The starting design was a 124-residue nanobody (VHH) that set all three CDR loops against a patch of helices and loops on its target, a bacterial endonuclease/exonuclease/phosphatase domain-containing protein. Every structure and every effect on binding described here was a computational prediction, not an experimental measurement.

Target sequence: MTHAEKKPVIFCGDLNVAHEEIDLARPKGNRMNPGFSDEERASFSKLLGSGFTDTFRHFHPHEPGHYSWWSYRAGARANNVGWRIDYFGVSERFHSNLKSAHILPHVHGSDHCPVELNLA

Starting nanobody: QVQLQESGGGLVQAGGSLRLSCAASGRTVEFYNMGWFRQAPGKEREFVATVRWVSGFTVYADFVKGRFTLSRDNAKNMVYLQMNSLKPEDTAVYYCGALRIYGPYTDIRDVAYWGQGTQVTVSS

Folding the sequences together gives this model.
Amino acid sequence: MTHAEKKPVIFCGDLNVAHEEIDLARPKGNRMNPGFSDEERASFSKLLGSGFTDTFRHFHPHEPGHYSWWSYRAGARANNVGWRIDYFGVSERFHSNLKSAHILPHVHGSDHCPVELNLA
Amino acid sequence: QVQLQESGGGLVQAGGSLRLSCAASGRTVEFYNMGWFRQAPGKEREFVATVRWVSGFTVYADFVKGRFTLSRDNAKNMVYLQMNSLKPEDTAVYYCGALRIYGPYTDIRDVAYWGQGTQVTVSS
Repeated sequence: MTHAEKKPVIFCGDLNVAHEEIDLARPKGNRMNPGFSDEERASFSKLLGSGFTDTFRHFHPHEPGHYSWWSYRAGARANNVGWRIDYFGVSERFHSNLKSAHILPHVHGSDHCPVELNLA
Repeated sequence: QVQLQESGGGLVQAGGSLRLSCAASGRTVEFYNMGWFRQAPGKEREFVATVRWVSGFTVYADFVKGRFTLSRDNAKNMVYLQMNSLKPEDTAVYYCGALRIYGPYTDIRDVAYWGQGTQVTVSS
């Protein structure tokens, strides 16, 4: 842990949690469901608070409708009934090295789409 | 459910110092970035400094770097702004804010809770 604090740490991939209501299409109906429980959300907040930046939200803090996963159930992806559960997190002391972050919903091939982080 | 109360404002001569305090009460303070904003007469409220509660990571506005120091006491739920070398242009109402932990550290739109403000007046 001490060594990681001296080098940039990046975590990425499916964390299987939507952090805040803006991170899923139907937050009220999912409040108690896996991936949006109070406990999972609080744990993610603690992770960020320990020294990480949620890079997508760093660049797009108030933009709803951006998701990285959709159920295969009828029409979910077509109607953008999705969840943002794939992240790039970066050690916050390197926030000035962040250049951009994107979600690529047009890229198909699975029930997830890619997420992208660009560093300076 | 966070409540914020500022104190420590007042009148000071140019070149002087003040220390502002912000007492936070309520649940889950650790889920916020805490900081200071200010509003001069006739101007928009602007970012001054924020600190992430747990990590201690701090960001300052360019115009106050080197003169102001932000600190916190996690055990007492207190945030402090030490303001040195004050100038008349620092005259403003200073507000404590609790910012949601996601998103930019400095975006006023992420402030979930505000204090009522404390007046700082710097005379020449």

Numbering runs sequentially along each chain, without an antibody scheme, and residues belong to the nanobody unless marked as the target's. Phe31 of CDR1 lay on the target helix carrying Ala42, Ser45 and Lys46. CDR2 spanned target Gly49 and Glu92, while CDR3 reached from that helix to the target loops around His19 and Pro61.

## Candidate 1

With p.Arg100Ile/p.Tyr102Phe/p.Pro104Trp, the modelled interface deteriorated sharply. Tyr102 had rested against target His19, Glu20 and Arg57, and Pro104 against target Pro61, while Arg100 had no steady partner. The variant could not be placed reliably, so crowding by tryptophan was only one possible cause. The starting sequence remained the working design.

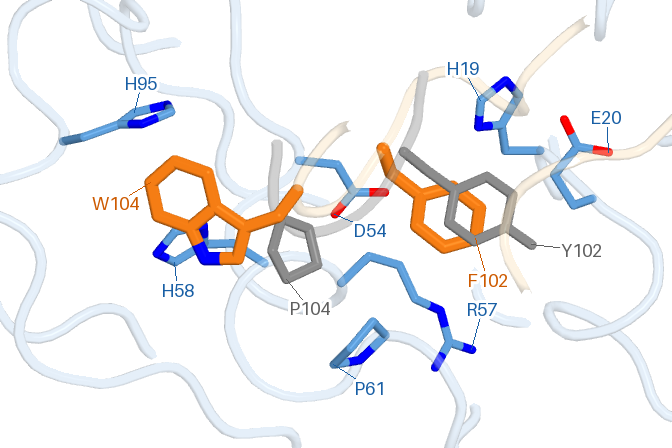
Substitutions p.Tyr102Phe/p.Pro104Trp near target His19, Arg57 and Pro61, with old side chains gray, new ones orange and target residues blue. The close-ups each come from a single predicted structure, whose polar contacts are dashed; only those that persist from model to model count as bonds in the text.

## Candidate 2

The combination p.Arg52Tyr/p.Phe57Val/p.Arg100Tyr scored far below the working design. Arg52 had formed a salt bridge with target Glu92 and hydrogen-bonded to the target backbone at Leu48 and Phe52. Nanobody Phe57 had covered target Glu92, Arg93 and His95. No dependable pose emerged, though disturbing both CDR2 supports was a plausible cost.

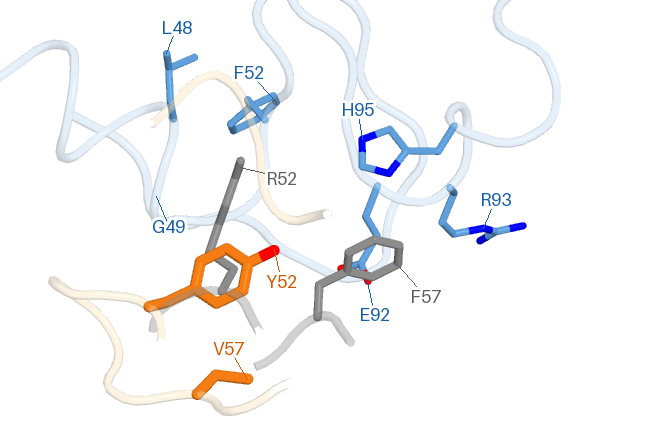
Substitutions p.Arg52Tyr/p.Phe57Val beside target Leu48, Glu92 and Arg93.

## Candidate 3

The calculation strongly favored p.Arg52Asn/p.Val54Gly/p.Asp110Ser, which became the working design. Asn52 kept the hydrogen bond to the backbone of target Leu48 and replaced the salt bridge to target Glu92 with a hydrogen bond. Gly54 only grazed target Gly49, where valine had packed, and Ser110 stayed peripheral, near target Pro61 and His62.

Bonds to the backbone of target Phe52 and from Tyr105 to target Thr53 disappeared, so the contacts alone did not explain the gain. Smaller side chains may have let CDR2 settle more comfortably, but no substitution was tested separately.

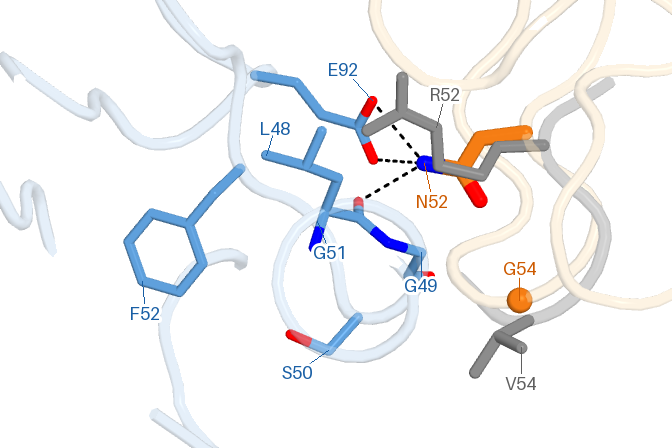
Substitutions p.Arg52Asn/p.Val54Gly beside target Leu48, Gly49 and Glu92.

## Candidate 4

Introducing p.Phe31Ile/p.Gly54Val/p.Ser55Trp made the modelled interface deteriorate greatly. Ser55 had bonded backbone to backbone with target Gly49 and also hydrogen-bonded to target Glu92. Added bulk at positions 54 and 55 may have obstructed this close approach, while isoleucine removed the Phe31 ring from the target helix. The new arrangement was too uncertain to confirm either idea.

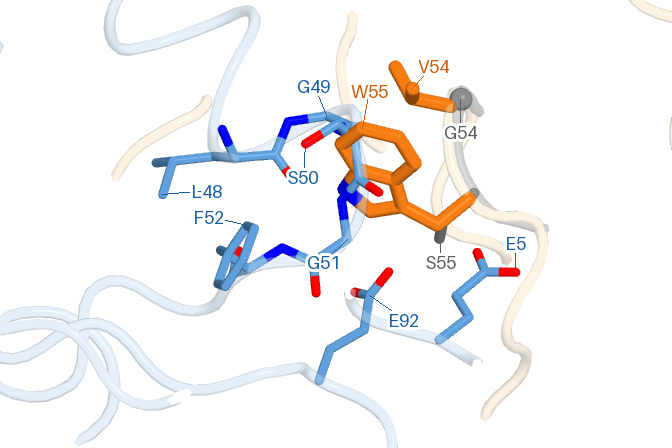
Substitutions p.Gly54Val/p.Ser55Trp, overlaid on the earlier pose, near target Gly49, Ser50 and Glu92.

## Candidate 5

The set p.Asn52Arg/p.Phe57Ser/p.Asp107Ser was heavily disfavored and could not be positioned with confidence. It removed the Phe57 ring from target Glu92, Arg93 and His95, and replaced Asp107, which in the working design hydrogen-bonded to target His62. Arginine at 52 had fitted in the starting complex, so its return alone seemed unlikely to explain the lost pose.

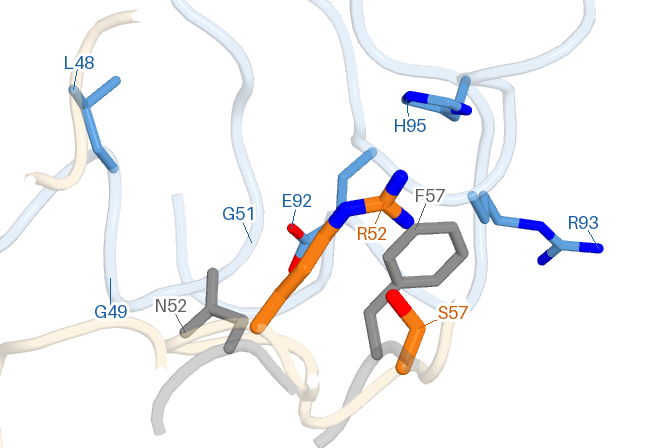
Substitutions p.Asn52Arg/p.Phe57Ser, overlaid on the earlier pose, near target Leu48, Glu92 and Arg93.

## Candidate 6

Carrying p.Phe31Trp/p.Ser55Thr/p.Arg109Glu, this candidate scored far below the working design. Trp31 lost the helix contacts that phenylalanine had made. Thr55 kept the bond to target Glu92 and met target Ser50, but lost the backbone bond to target Gly49. Asn52 also let go of target Leu48 and Gly49, whereas Glu109 still touched target His62 as arginine had. Together, these changes suggested that CDR1 and CDR2 had slipped on the helix.

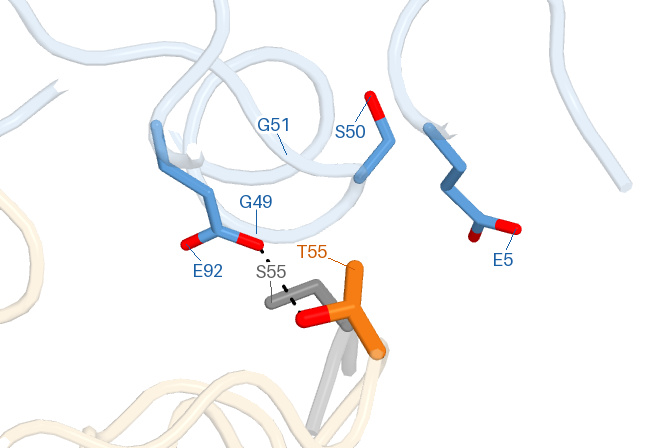
Substitution p.Ser55Thr beside target Gly49, Ser50 and Glu92.

## Candidate 7

The combination p.Ser55Arg/p.Phe57Val/p.Tyr102Asp was strongly disfavored by the calculation. Without a trustworthy pose, only the old contacts offered clues. Arginine needed much more room than Ser55 beside target Gly49, valine offered less surface to target Arg93, and aspartate brought a negative charge to a position that had touched target Glu20.

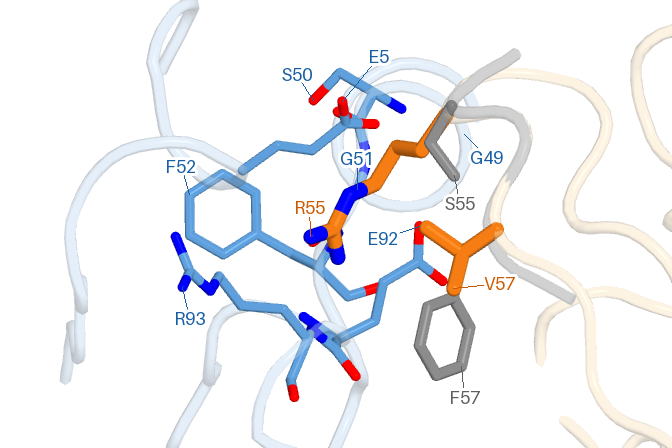
Substitutions p.Ser55Arg/p.Phe57Val, overlaid on the earlier pose, near target Gly49, Glu92 and Arg93.

## Candidate 8

After p.Ser55Arg/p.Phe57Trp/p.Ile101Tyr, the modelled interface deteriorated severely. Every substitution enlarged a contacting side chain, including Ile101, which had nestled against target Ser45 and Leu48. Overcrowding was a reasonable inference, although the variant's placement remained unresolved.

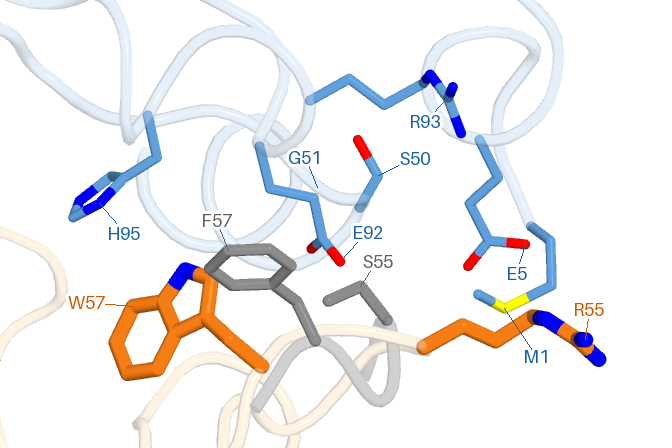
Substitutions p.Ser55Arg/p.Phe57Trp near target Ser50, Glu92 and Arg93.

## Candidate 9

The single substitution p.Tyr102Gln scored above the working design and was carried forward. Glutamine preserved tyrosine's packing against target His19, Glu20 and Arg57 and added hydrogen bonds to target His19 and Asp23. Elsewhere, Tyr105 gained contact with target His95. A flexible, neutral amide can both donate and accept hydrogen bonds, which probably suited this polar patch better than an aromatic ring did.

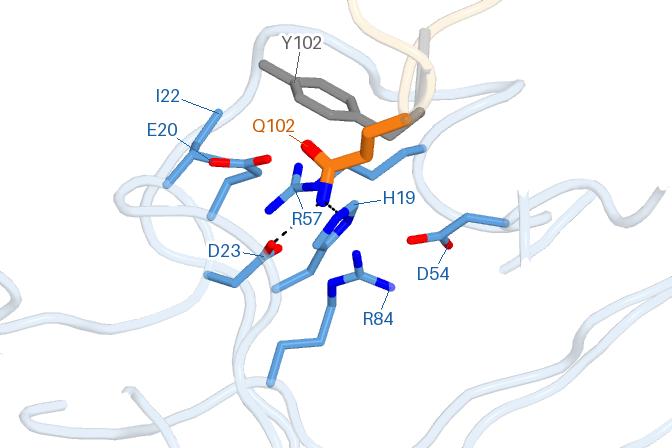
Substitution p.Tyr102Gln among target His19, Glu20, Asp23 and Arg57.

## Candidate 10

With p.Phe31Tyr/p.Tyr105Leu/p.Asp107Trp, the candidate scored far below the working design. Tyr31 no longer held the target helix, and Leu105 kept neither tyrosine's bond to target Glu92 nor its contact with target His95. Trp107 traded a hydrogen bond to target His62 for packing against target Pro61 and His62. Packing also lapsed between Gln102 and target His19, and between Arg109 and target His62, suggesting a wider disturbance.

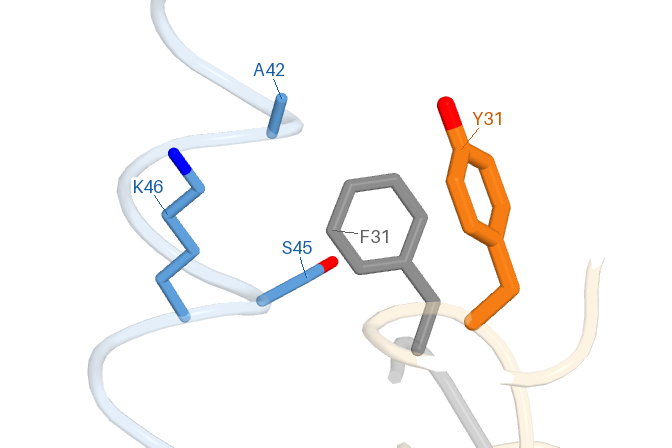
Substitution p.Phe31Tyr beside target Ala42, Ser45 and Lys46.

## Candidate 11

The substitutions p.Glu30Asp/p.Phe31Leu/p.Asn52Phe were strongly disfavored, and no reliable complex resulted. Glu30 had made no lasting contact, making the other changes likelier causes. Leucine lacked the flat ring that had lain on the helix, and a phenylalanine side chain could not reproduce the hydrogen bonds from Asn52 to target Leu48 and Glu92.

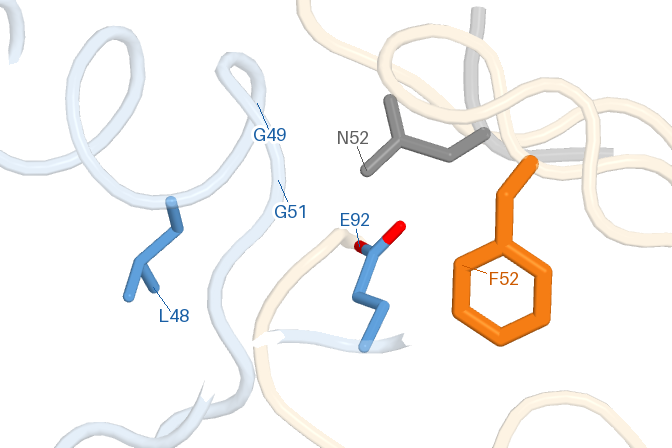
Substitution p.Asn52Phe near target Leu48, Gly49 and Glu92.

## Candidate 12

The substitution p.Met34Ile scored about level with the working design and was not retained. Neither methionine nor isoleucine made steady contact with the target, consistent with a tolerated hydrophobic exchange outside the interface.

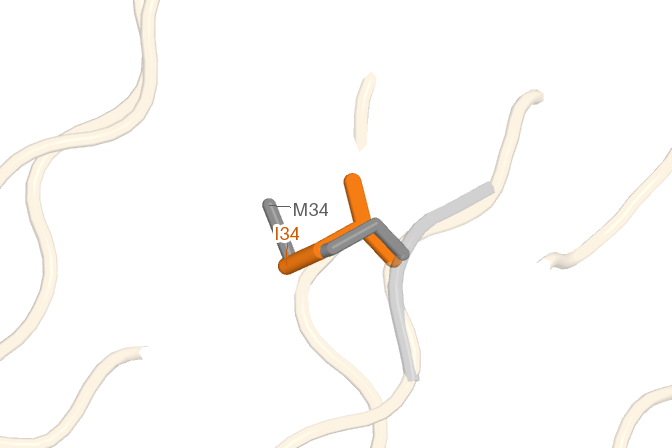
Substitution p.Met34Ile, with no target residue close enough to be drawn.

## Candidate 13

With p.Asn52Thr/p.Gly54Gln/p.Ile101Lys in place, the modelled interface deteriorated greatly. Threonine may have lacked the reach for asparagine's hydrogen bonds, glutamine added bulk near target Gly49, and lysine put a charge where Ile101 had met target Leu48. These explanations stayed tentative because the pose was uncertain.

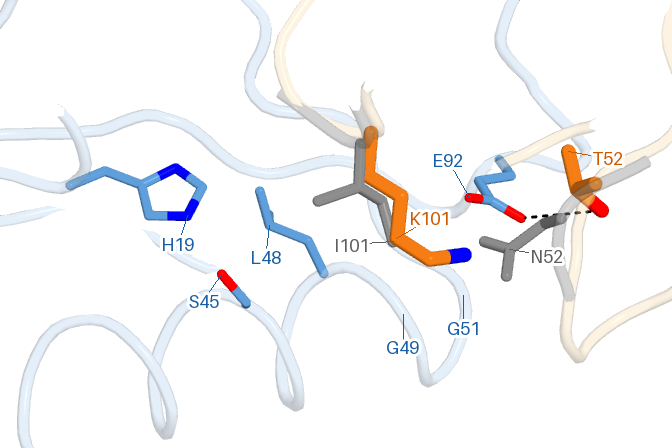
Substitutions p.Asn52Thr/p.Ile101Lys near target Ser45, Leu48 and Glu92.

## Candidate 14

With p.Tyr105Pro/p.Arg109Gly/p.Ala112Asp, the modelled interface improved, and this became the working design. Pro105 retained contact with target His95 but gave up tyrosine's bond to target Glu92. Gly109 only brushed target His62, where arginine had packed, and position 112 remained without a steady partner. Ile101, however, regained contact with target Gly49. A change in CDR3 shape might have outweighed the losses, but the contacts did not establish this or single out a substitution.

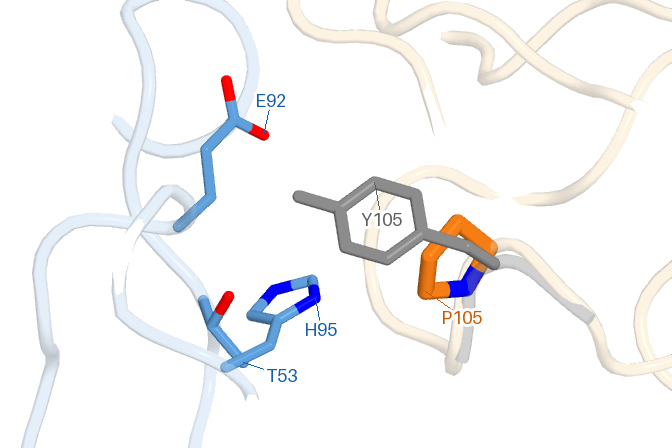
Substitution p.Tyr105Pro beside target Thr53, Glu92 and His95.

## Candidate 15

The set p.Asn52His/p.Gln102Tyr/p.Ser110Gly was heavily disfavored by the calculation, leaving the working design unchanged. The variant lacked the amides that had bonded to target Leu48 and Glu92 from position 52, and to target His19 and Asp23 from position 102. Ser110 had been marginal. Because earlier complexes had accommodated Tyr102, its return alone seemed insufficient to explain why no credible pose was found.

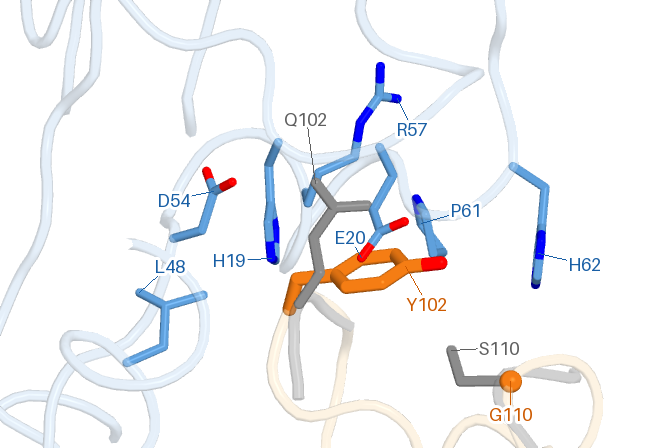
Substitutions p.Gln102Tyr/p.Ser110Gly near target His19, Glu20, Pro61 and His62.

## What the predictions favored

Candidate 14 was the best design overall, scoring far above the start with a confidently modelled interface. It carried p.Arg52Asn/p.Val54Gly/p.Tyr102Gln/p.Tyr105Pro/p.Arg109Gly/p.Asp110Ser/p.Ala112Asp.

Final nanobody: QVQLQESGGGLVQAGGSLRLSCAASGRTVEFYNMGWFRQAPGKEREFVATVNWGSGFTVYADFVKGRFTLSRDNAKNMVYLQMNSLKPEDTAVYYCGALRIQGPPTDIGSVDYWGQGTQVTVSS

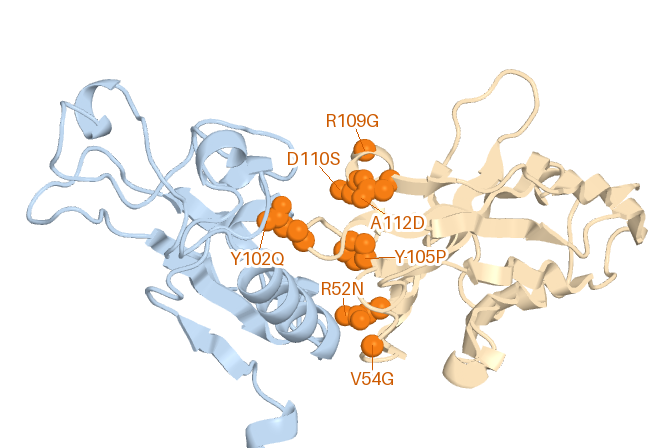
The whole final complex, with the target pale blue, the nanobody pale orange and side chains differing from the start as orange spheres.

Along the target helix from Ala42 to Gly49, the predictions favored nonpolar packing by Phe31 and Ile101. Between that helix and target Glu92, they favored compact hydrogen-bonding residues, Asn52 and Ser55, with glycine at 54 and the Phe57 ring over target Glu92 and Arg93. The patch around target His19 and Asp23 preferred a neutral amide at 102, the only gain traced to a single substitution. Pro104 against target His58 and Pro61, Pro105 against target His95, and Asp107 bonded to target His62 completed the interface.

The changes to avoid, by these predictions, were bulk at 52, 54 or 55, replacement of Phe31 or Phe57, and a large or charged residue at 101. Each was tested only alongside other substitutions, so these cautions were less certain than the preference for glutamine at 102.